Q: The target is a bacterial lipocalin-like domain-containing protein, with this sequence: MSFVGTWSYRSLINNPDLSADFSALEFGQGTLVLTELEPGRVGGTIGGPGWSLELTGAVQPGDPVELQFTGKGEVAGETWIYSYRGYVVPSWPNGVDQRDAIVGSIVRDVPHSHGTAAAGYVASWYAVRQ

The starting binder is this nanobody: QWQLVESGGGLVQAGGSLRLSCTASGRTISNYIMGWYRQTAGNEREWVAFIYSRRYKLYADSVKGRFTISRDNAKNTVYLQMNSLKPEDTAVYYCARGEWDPDTLEWTYYWGQGTPVTVSS

This is the structural model for those sequences.
Amino acid sequence: MSFVGTWSYRSLINNPDLSADFSALEFGQGTLVLTELEPGRVGGTIGGPGWSLELTGAVQPGDPVELQFTGKGEVAGETWIYSYRGYVVPSWPNGVDQRDAIVGSIVRDVPHSHGTAAAGYVASWYAVRQ
Amino acid sequence: QWQLVESGGGLVQAGGSLRLSCTASGRTISNYIMGWYRQTAGNEREWVAFIYSRRYKLYADSVKGRFTISRDNAKNTVYLQMNSLKPEDTAVYYCARGEWDPDTLEWTYYWGQGTPVTVSS
Repeated sequence: MSFVGTWSYRSLINNPDLSADFSALEFGQGTLVLTELEPGRVGGTIGGPGWSLELTGAVQPGDPVELQFTGKGEVAGETWIYSYRGYVVPSWPNGVDQRDAIVGSIVRDVPHSHGTAAAGYVASWYAVRQ
Repeated sequence: QWQLVESGGGLVQAGGSLRLSCTASGRTISNYIMGWYRQTAGNEREWVAFIYSRRYKLYADSVKGRFTISRDNAKNTVYLQMNSLKPEDTAVYYCARGEWDPDTLEWTYYWGQGTPVTVSS
């Protein structure tokens, strides 16, 4: 049960309205690459076409353990900073076709897009191992 | 002021066993990732085993199946049970606690003073 590797990442707007179309819930998507340079030290990248953030962070004790990391980078001439919390989904003892997954929360730490993307905005995310 | 204190090192013949202990004073270990590094003369420290939770532990490939890490929160102590010791395990063993500051984005390891282990052939 390791968080290290390459993950297909998606995040979703936290809209409770069940009549909302799934396609309208997308917040973001990309490739999440997680590394552990030393035990407990999270690194890596998250990105897609036209954007990339460098990750730094930590594994916090817990059951399951919590990943806490911050992504920082320059995107279209603006500084993007997002913070993530994530949990590796435990295996089911009799699971069928269970692919490794991480679930969590993302917050925008600084505004961007000329102020239209407000700091403090929170979404939910998941990632599946590629 | 707090510190990590290792004990349990010594001289042992190949195939033997030792149990290392690391006791923290002044602060709890229960909310921190704890573990062990080792260092041989002329080389960089290498990580050996870390405990993240009761169910999530990490071992270096060179010690898997031979070493077991555990934690006793009531005693504020981390243990490394070392079995089937080899001369290659000869090193100074350091207890470590990792800490990350989300405000400064800085990662810090706190180290004990080390306990020497010698495995004779």

A: All structures and binding outcomes here are computed predictions, not assay measurements.

Q: With each chain numbered sequentially, what's the binder replacement W107L likely to do to binding?

A: Likely enhance it. The starting design has no reliable placement on the target, whereas with leucine, this CDR3 position rests against target G40 and R41 and makes a backbone hydrogen bond to R41. Tryptophan may be too bulky here. W107L becomes the baseline, the best design so far.

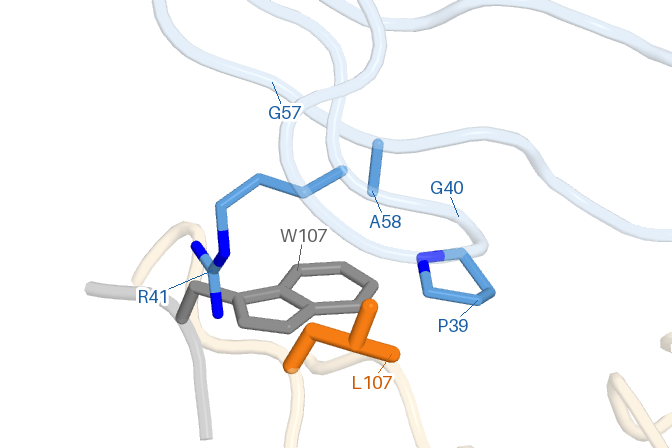
W107L is shown with the old side chain gray, the new one orange, and target P39, G40, R41, G57 and A58 blue. These views use one predicted model apiece and draw its polar contacts as dashes; the discussion ignores those that don't recur across predictions.

Q: If L58Y+L107W were made, would binding to the target suffer?

A: Yes, predicted binding suffers badly. In the baseline, CDR2's L58 lies against target P39, and binder L107 against target G40 and R41; the variant has no dependable pose. Restoring tryptophan is a plausible cause, but this round doesn't separate the replacements.

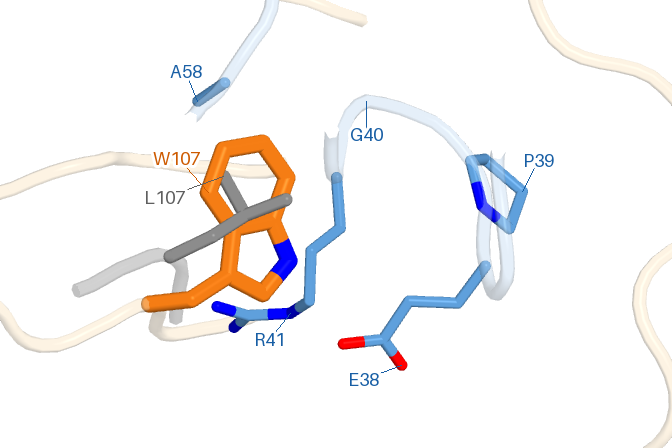
L107W is shown with the variant laid onto the baseline's pose, near target E38, P39, G40, R41 and A58.

Q: Does binding survive Y52F intact?

A: No, it is predicted to weaken sharply. In CDR2, Y52 hydrogen-bonds to target E36 and the backbones of G40 and G62, and also leans on V59. Phenylalanine lacks only the hydroxyl, yet the binder's placement becomes uncertain, suggesting that this group's hydrogen bonding helps anchor it.

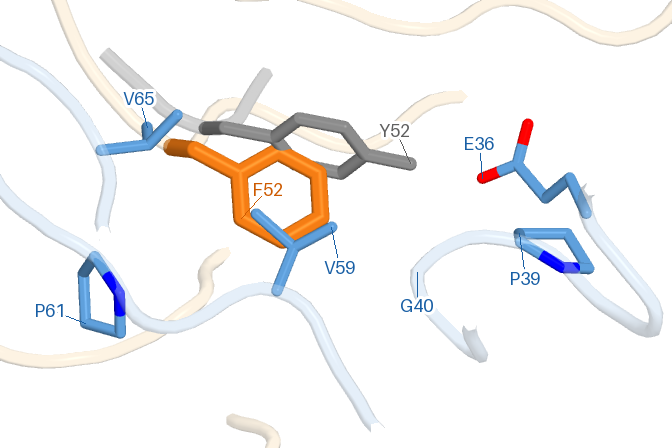
Y52F is shown among target E36, P39, G40, V59, P61 and V65.

Q: Would you keep the Y56I variant or drop it?

A: Drop it; modelled binding is far worse. CDR2's Y56 lies against target M1, S2, F3 and V65 and hydrogen-bonds to the F3 backbone. Isoleucine yields no convincing pose, perhaps because a short, branched side chain cannot cover the same surface.

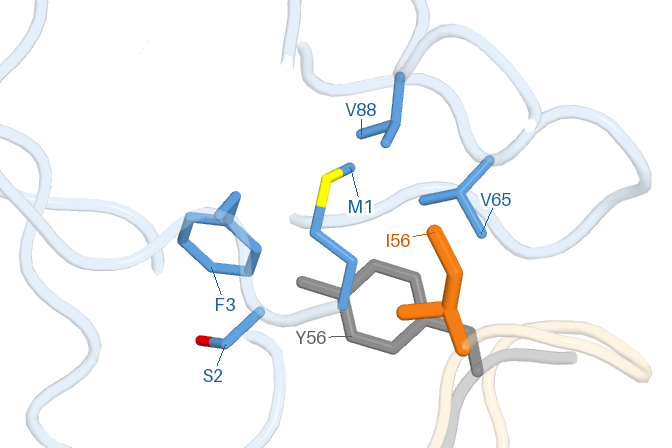
Y56I is shown beside target M1, S2, F3, V65 and V88.

Q: What's L107Q likely to do to binding?

A: Likely diminish it. Glutamine retains the contact and backbone hydrogen bond with target R41, but trades leucine's packing against G40 for a hydrogen bond to that residue's backbone. The spot seems to prefer nonpolar contact.

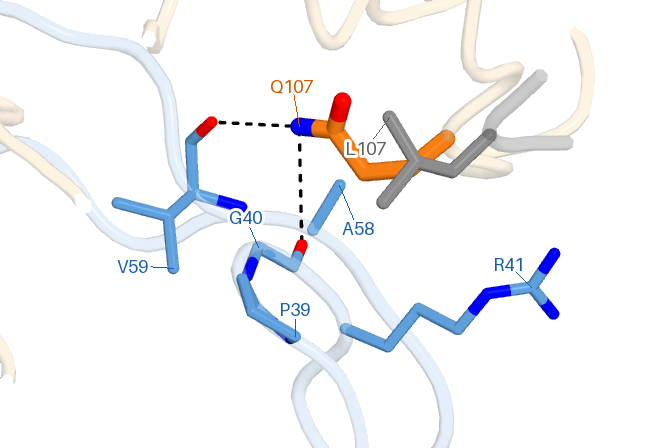
L107Q is shown with target P39, G40, R41, A58 and V59.

Q: If Y109V were made, would binding suffer?

A: Yes, the predicted loss is large. CDR3's Y109 hydrogen-bonds to the backbone of target P39, and with valine no trustworthy pose emerges. Valine has neither tyrosine's reach nor its hydroxyl, which probably costs the binder a hold on that loop.

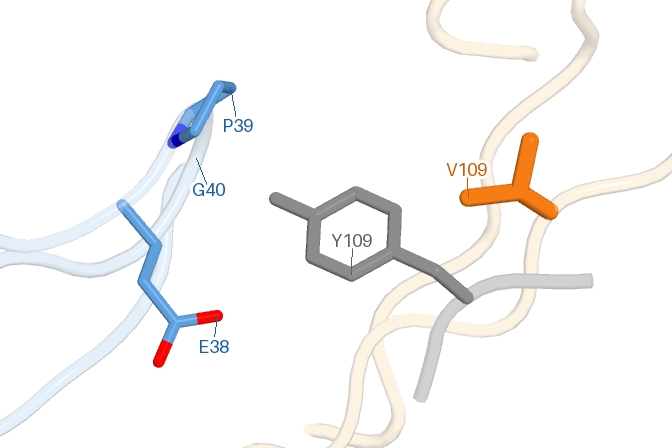
Y109V is shown next to target E38, P39 and G40.

Q: Does binding survive L107F intact?

A: Yes, and it is predicted to improve greatly. Phenylalanine preserves leucine's contacts with target G40 and R41 and also reaches A58. Elsewhere, binder I33 meets target G40 and binder L105 meets target T70, while binder Y56 loses its hydrogen bond to target F3. A phenyl ring may fill the space better than leucine without tryptophan's bulk. This is the new baseline.

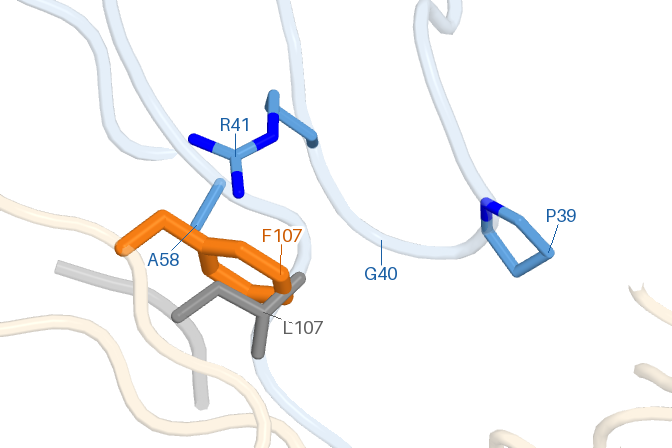
L107F is shown with target P39, G40, R41 and A58.

Q: Would you keep L58K+T108S or drop it?

A: Keep it; computed binding improves, and both replacements join the baseline. Binder position 58 exchanges packing against target P39 for a salt bridge with E36. In CDR3, S108 grazes target R41, where threonine has no lasting contact. Binder I33 shifts from target G40 to V59, and binder Y52 loses its backbone bond to target G62. The new charge pair is a plausible explanation, but neither replacement is tested alone.

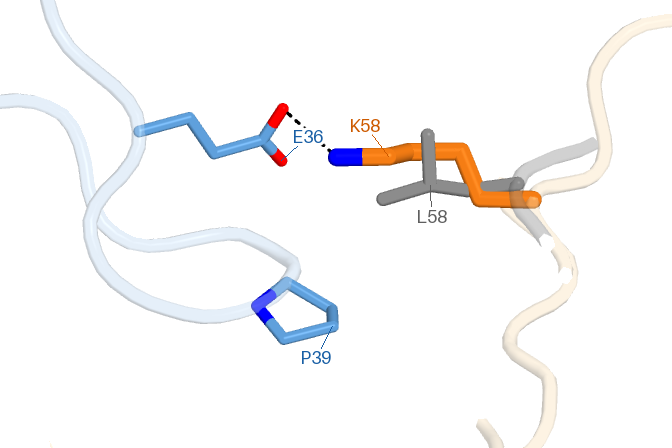
L58K is shown beside target E36 and P39.

Q: What's I33Y likely to do to binding?

A: Likely diminish it severely. CDR1's I33 nestles against target V59 and P61, and with tyrosine the binder cannot be placed reliably. The larger ring probably crowds this small nonpolar patch.

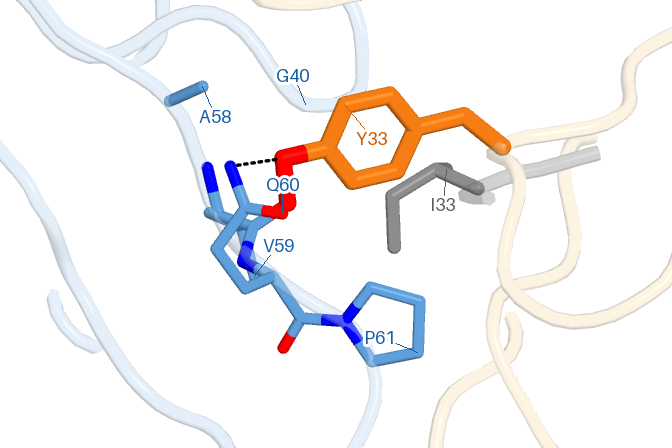
I33Y is shown among target G40, A58, V59, Q60 and P61.

Q: If L105G were made, would binding suffer?

A: Yes, it is expected to. CDR3's L105 rests on target T70 and K72, whereas glycine only brushes T56. Binder W100 gains contacts with target T56, Q68 and F69, but the hydrogen bonds from binder Y37 to target E38 and binder F107 to target R41 disappear. Glycine may loosen the loop as well as remove a packing surface.

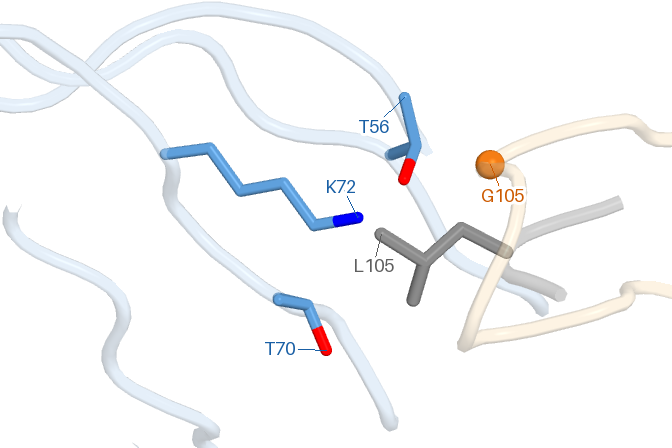
L105G is shown with target T56, T70 and K72.

Q: Does binding survive S30T intact?

A: Yes, predicted binding is about the same. Serine and threonine at this CDR1 position both just skim target P61, so the extra methyl group apparently has little to do. The baseline keeps serine.

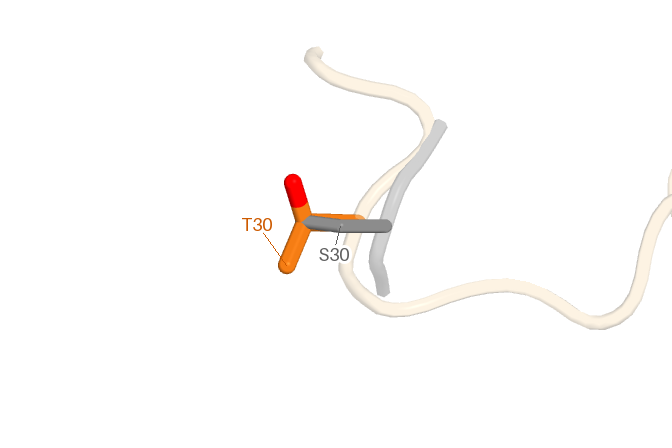
S30T is shown with no target residue close enough to be drawn.

Q: Would you keep Y52V+K58R or drop it?

A: Drop it; predicted binding suffers heavily. Valine sits against target V59, P61 and V65 but lacks tyrosine's hydrogen bonds to E36 and G40. Arginine, though still positive, makes only glancing contact with target E36 in place of lysine's salt bridge. Binder F50 gains contact with target G40, while binder Y37, L105 and F107 lose contacts. Releasing target E36 may be central, though the blame can't be divided between the replacements.

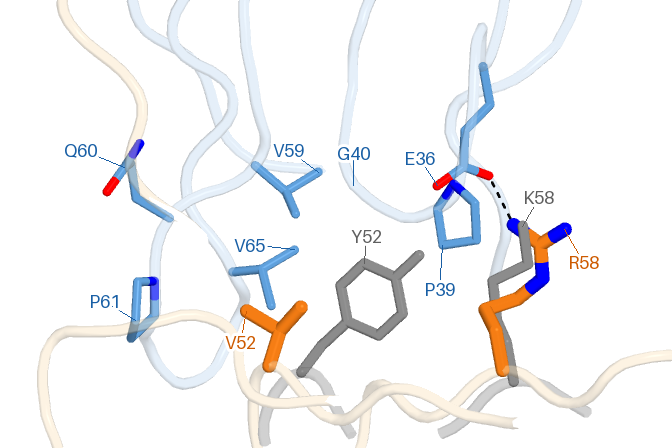
Y52V+K58R is shown with target E36, P39, G40, V59, Q60, P61 and V65.

Q: What's S30M likely to do to binding?

A: Likely nothing much. Despite its length, methionine has the same faint contact with target P61 as serine, consistent with a position at the rim of the interface. The baseline stands.

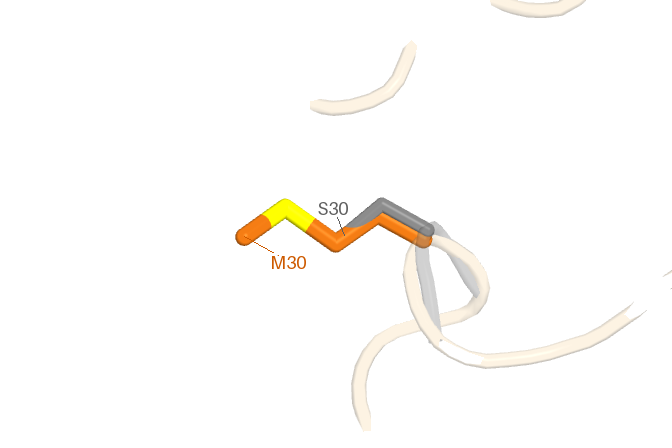
S30M is shown with no target residue near enough to appear.

Q: If N31S+F107Q were made, would binding suffer?

A: Yes, modelled binding falls steeply. In CDR1, position 31 goes from brushing target Q60 and P61 to brushing only P61. Binder Q107 retains contact with target G40 and the backbone bond to R41, but not the ring's packing against R41 and A58. Binder I33, Y37 and W100 also lose contacts, although binder K58 adds packing against target E36. Losing the ring looks the likelier cause, but this round alone can't establish that.

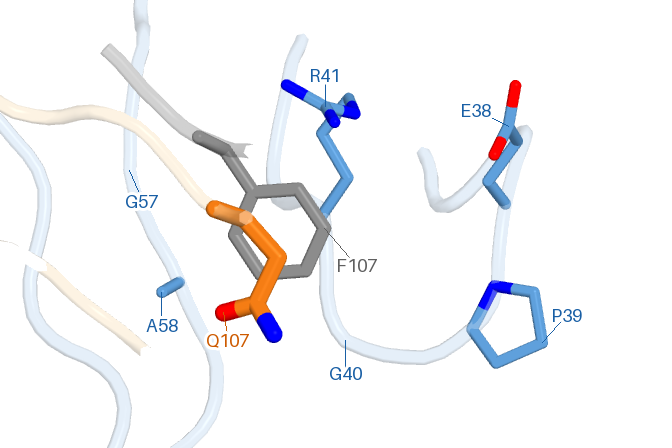
F107Q is shown among target E38, P39, G40, R41, G57 and A58.

Q: Does binding survive S53H intact?

A: No, it is predicted to weaken. CDR2's S53 hydrogen-bonds to the backbone of target G62. Histidine instead lies against G62 and D63, and binder I33 loses contact with target V59. A small hydrogen-bonding side chain seems to suit this target loop better than a ring.

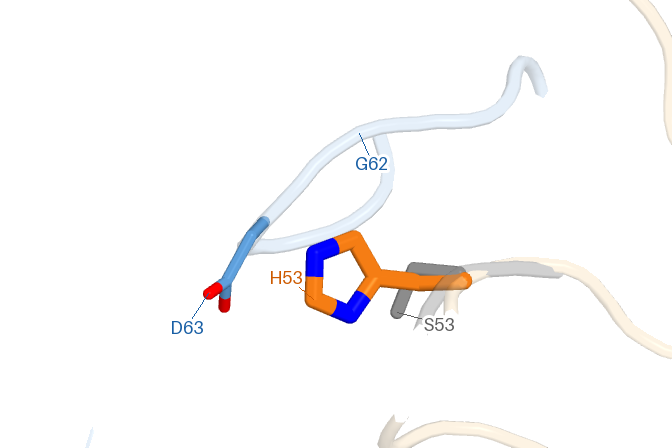
S53H is shown beside target G62 and D63.

Q: Would you keep N31S on its own or drop it?

A: Either way; computed binding hardly shifts, so the baseline keeps asparagine. Both side chains only graze target Q60 and P61. This points to F107Q as the main source of the predicted loss with N31S+F107Q.

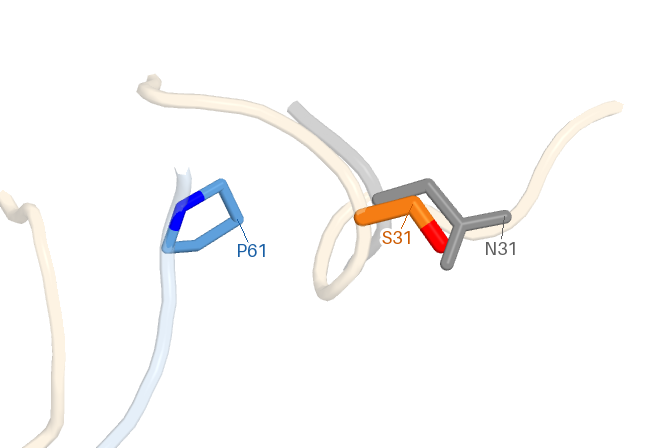
N31S is shown near target P61.

Q: What's S108E likely to do to binding?

A: Likely diminish it. Serine lightly touches target R41, and glutamate, despite its complementary charge, forms no salt bridge there or any persistent target contact. So small a change in contacts doesn't explain the loss.

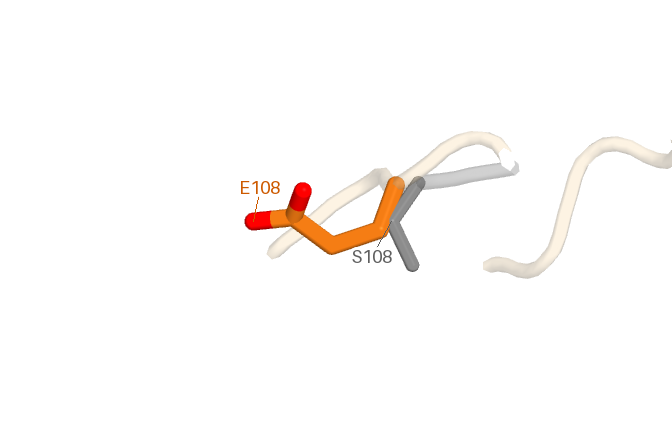
S108E is shown with no target residue close enough to be drawn.

Q: Which design comes out best overall?

A: The one carrying L58K+W107F+T108S relative to the start. It has a confidently modelled interface and is predicted to bind far better than the starting nanobody. Its sequence is: QWQLVESGGGLVQAGGSLRLSCTASGRTISNYIMGWYRQTAGNEREWVAFIYSRRYKKYADSVKGRFTISRDNAKNTVYLQMNSLKPEDTAVYYCARGEWDPDTLEFSYYWGQGTPVTVSS

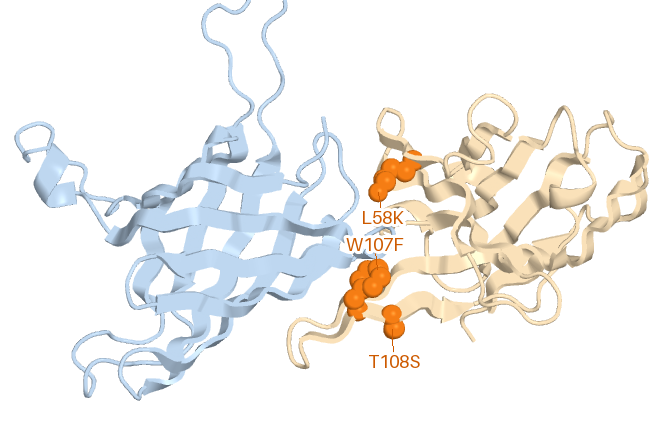
The whole final complex is shown with the target pale blue, the binder pale orange, and side chains that differ from the start as orange spheres.

Q: What does this target want from a binder?

A: The predictions favor aromatic side chains around the target's P39 and G40 loop. Binder W47, F50 and Y52 press against that proline, Y109 hydrogen-bonds to its backbone, and F107 covers target G40, R41 and A58. At binder position 107, phenylalanine does best, ahead of leucine, with glutamine and tryptophan poorer. Further packing comes from binder I33 on target V59 and P61, binder Y56 on target V65, and binder W100 and L105 on the target strands bearing T56 and T70.

They also favor polar partners for the target's acidic residues. Target E36 takes a hydrogen bond from binder Y52 and a salt bridge from K58, target E38 a hydrogen bond from the binder's framework Y37, and target D63 a salt bridge from binder R55. Binder S53 supplies a small partner for the backbone of target G62.

On the binder, the predictions argue against removing the hydroxyl at 52, shrinking 56, 105 or 109, putting rings at 33 or 53, or placing glutamate at 108. Positions 30 and 31 tolerate the replacements tried, with no clear predicted gain.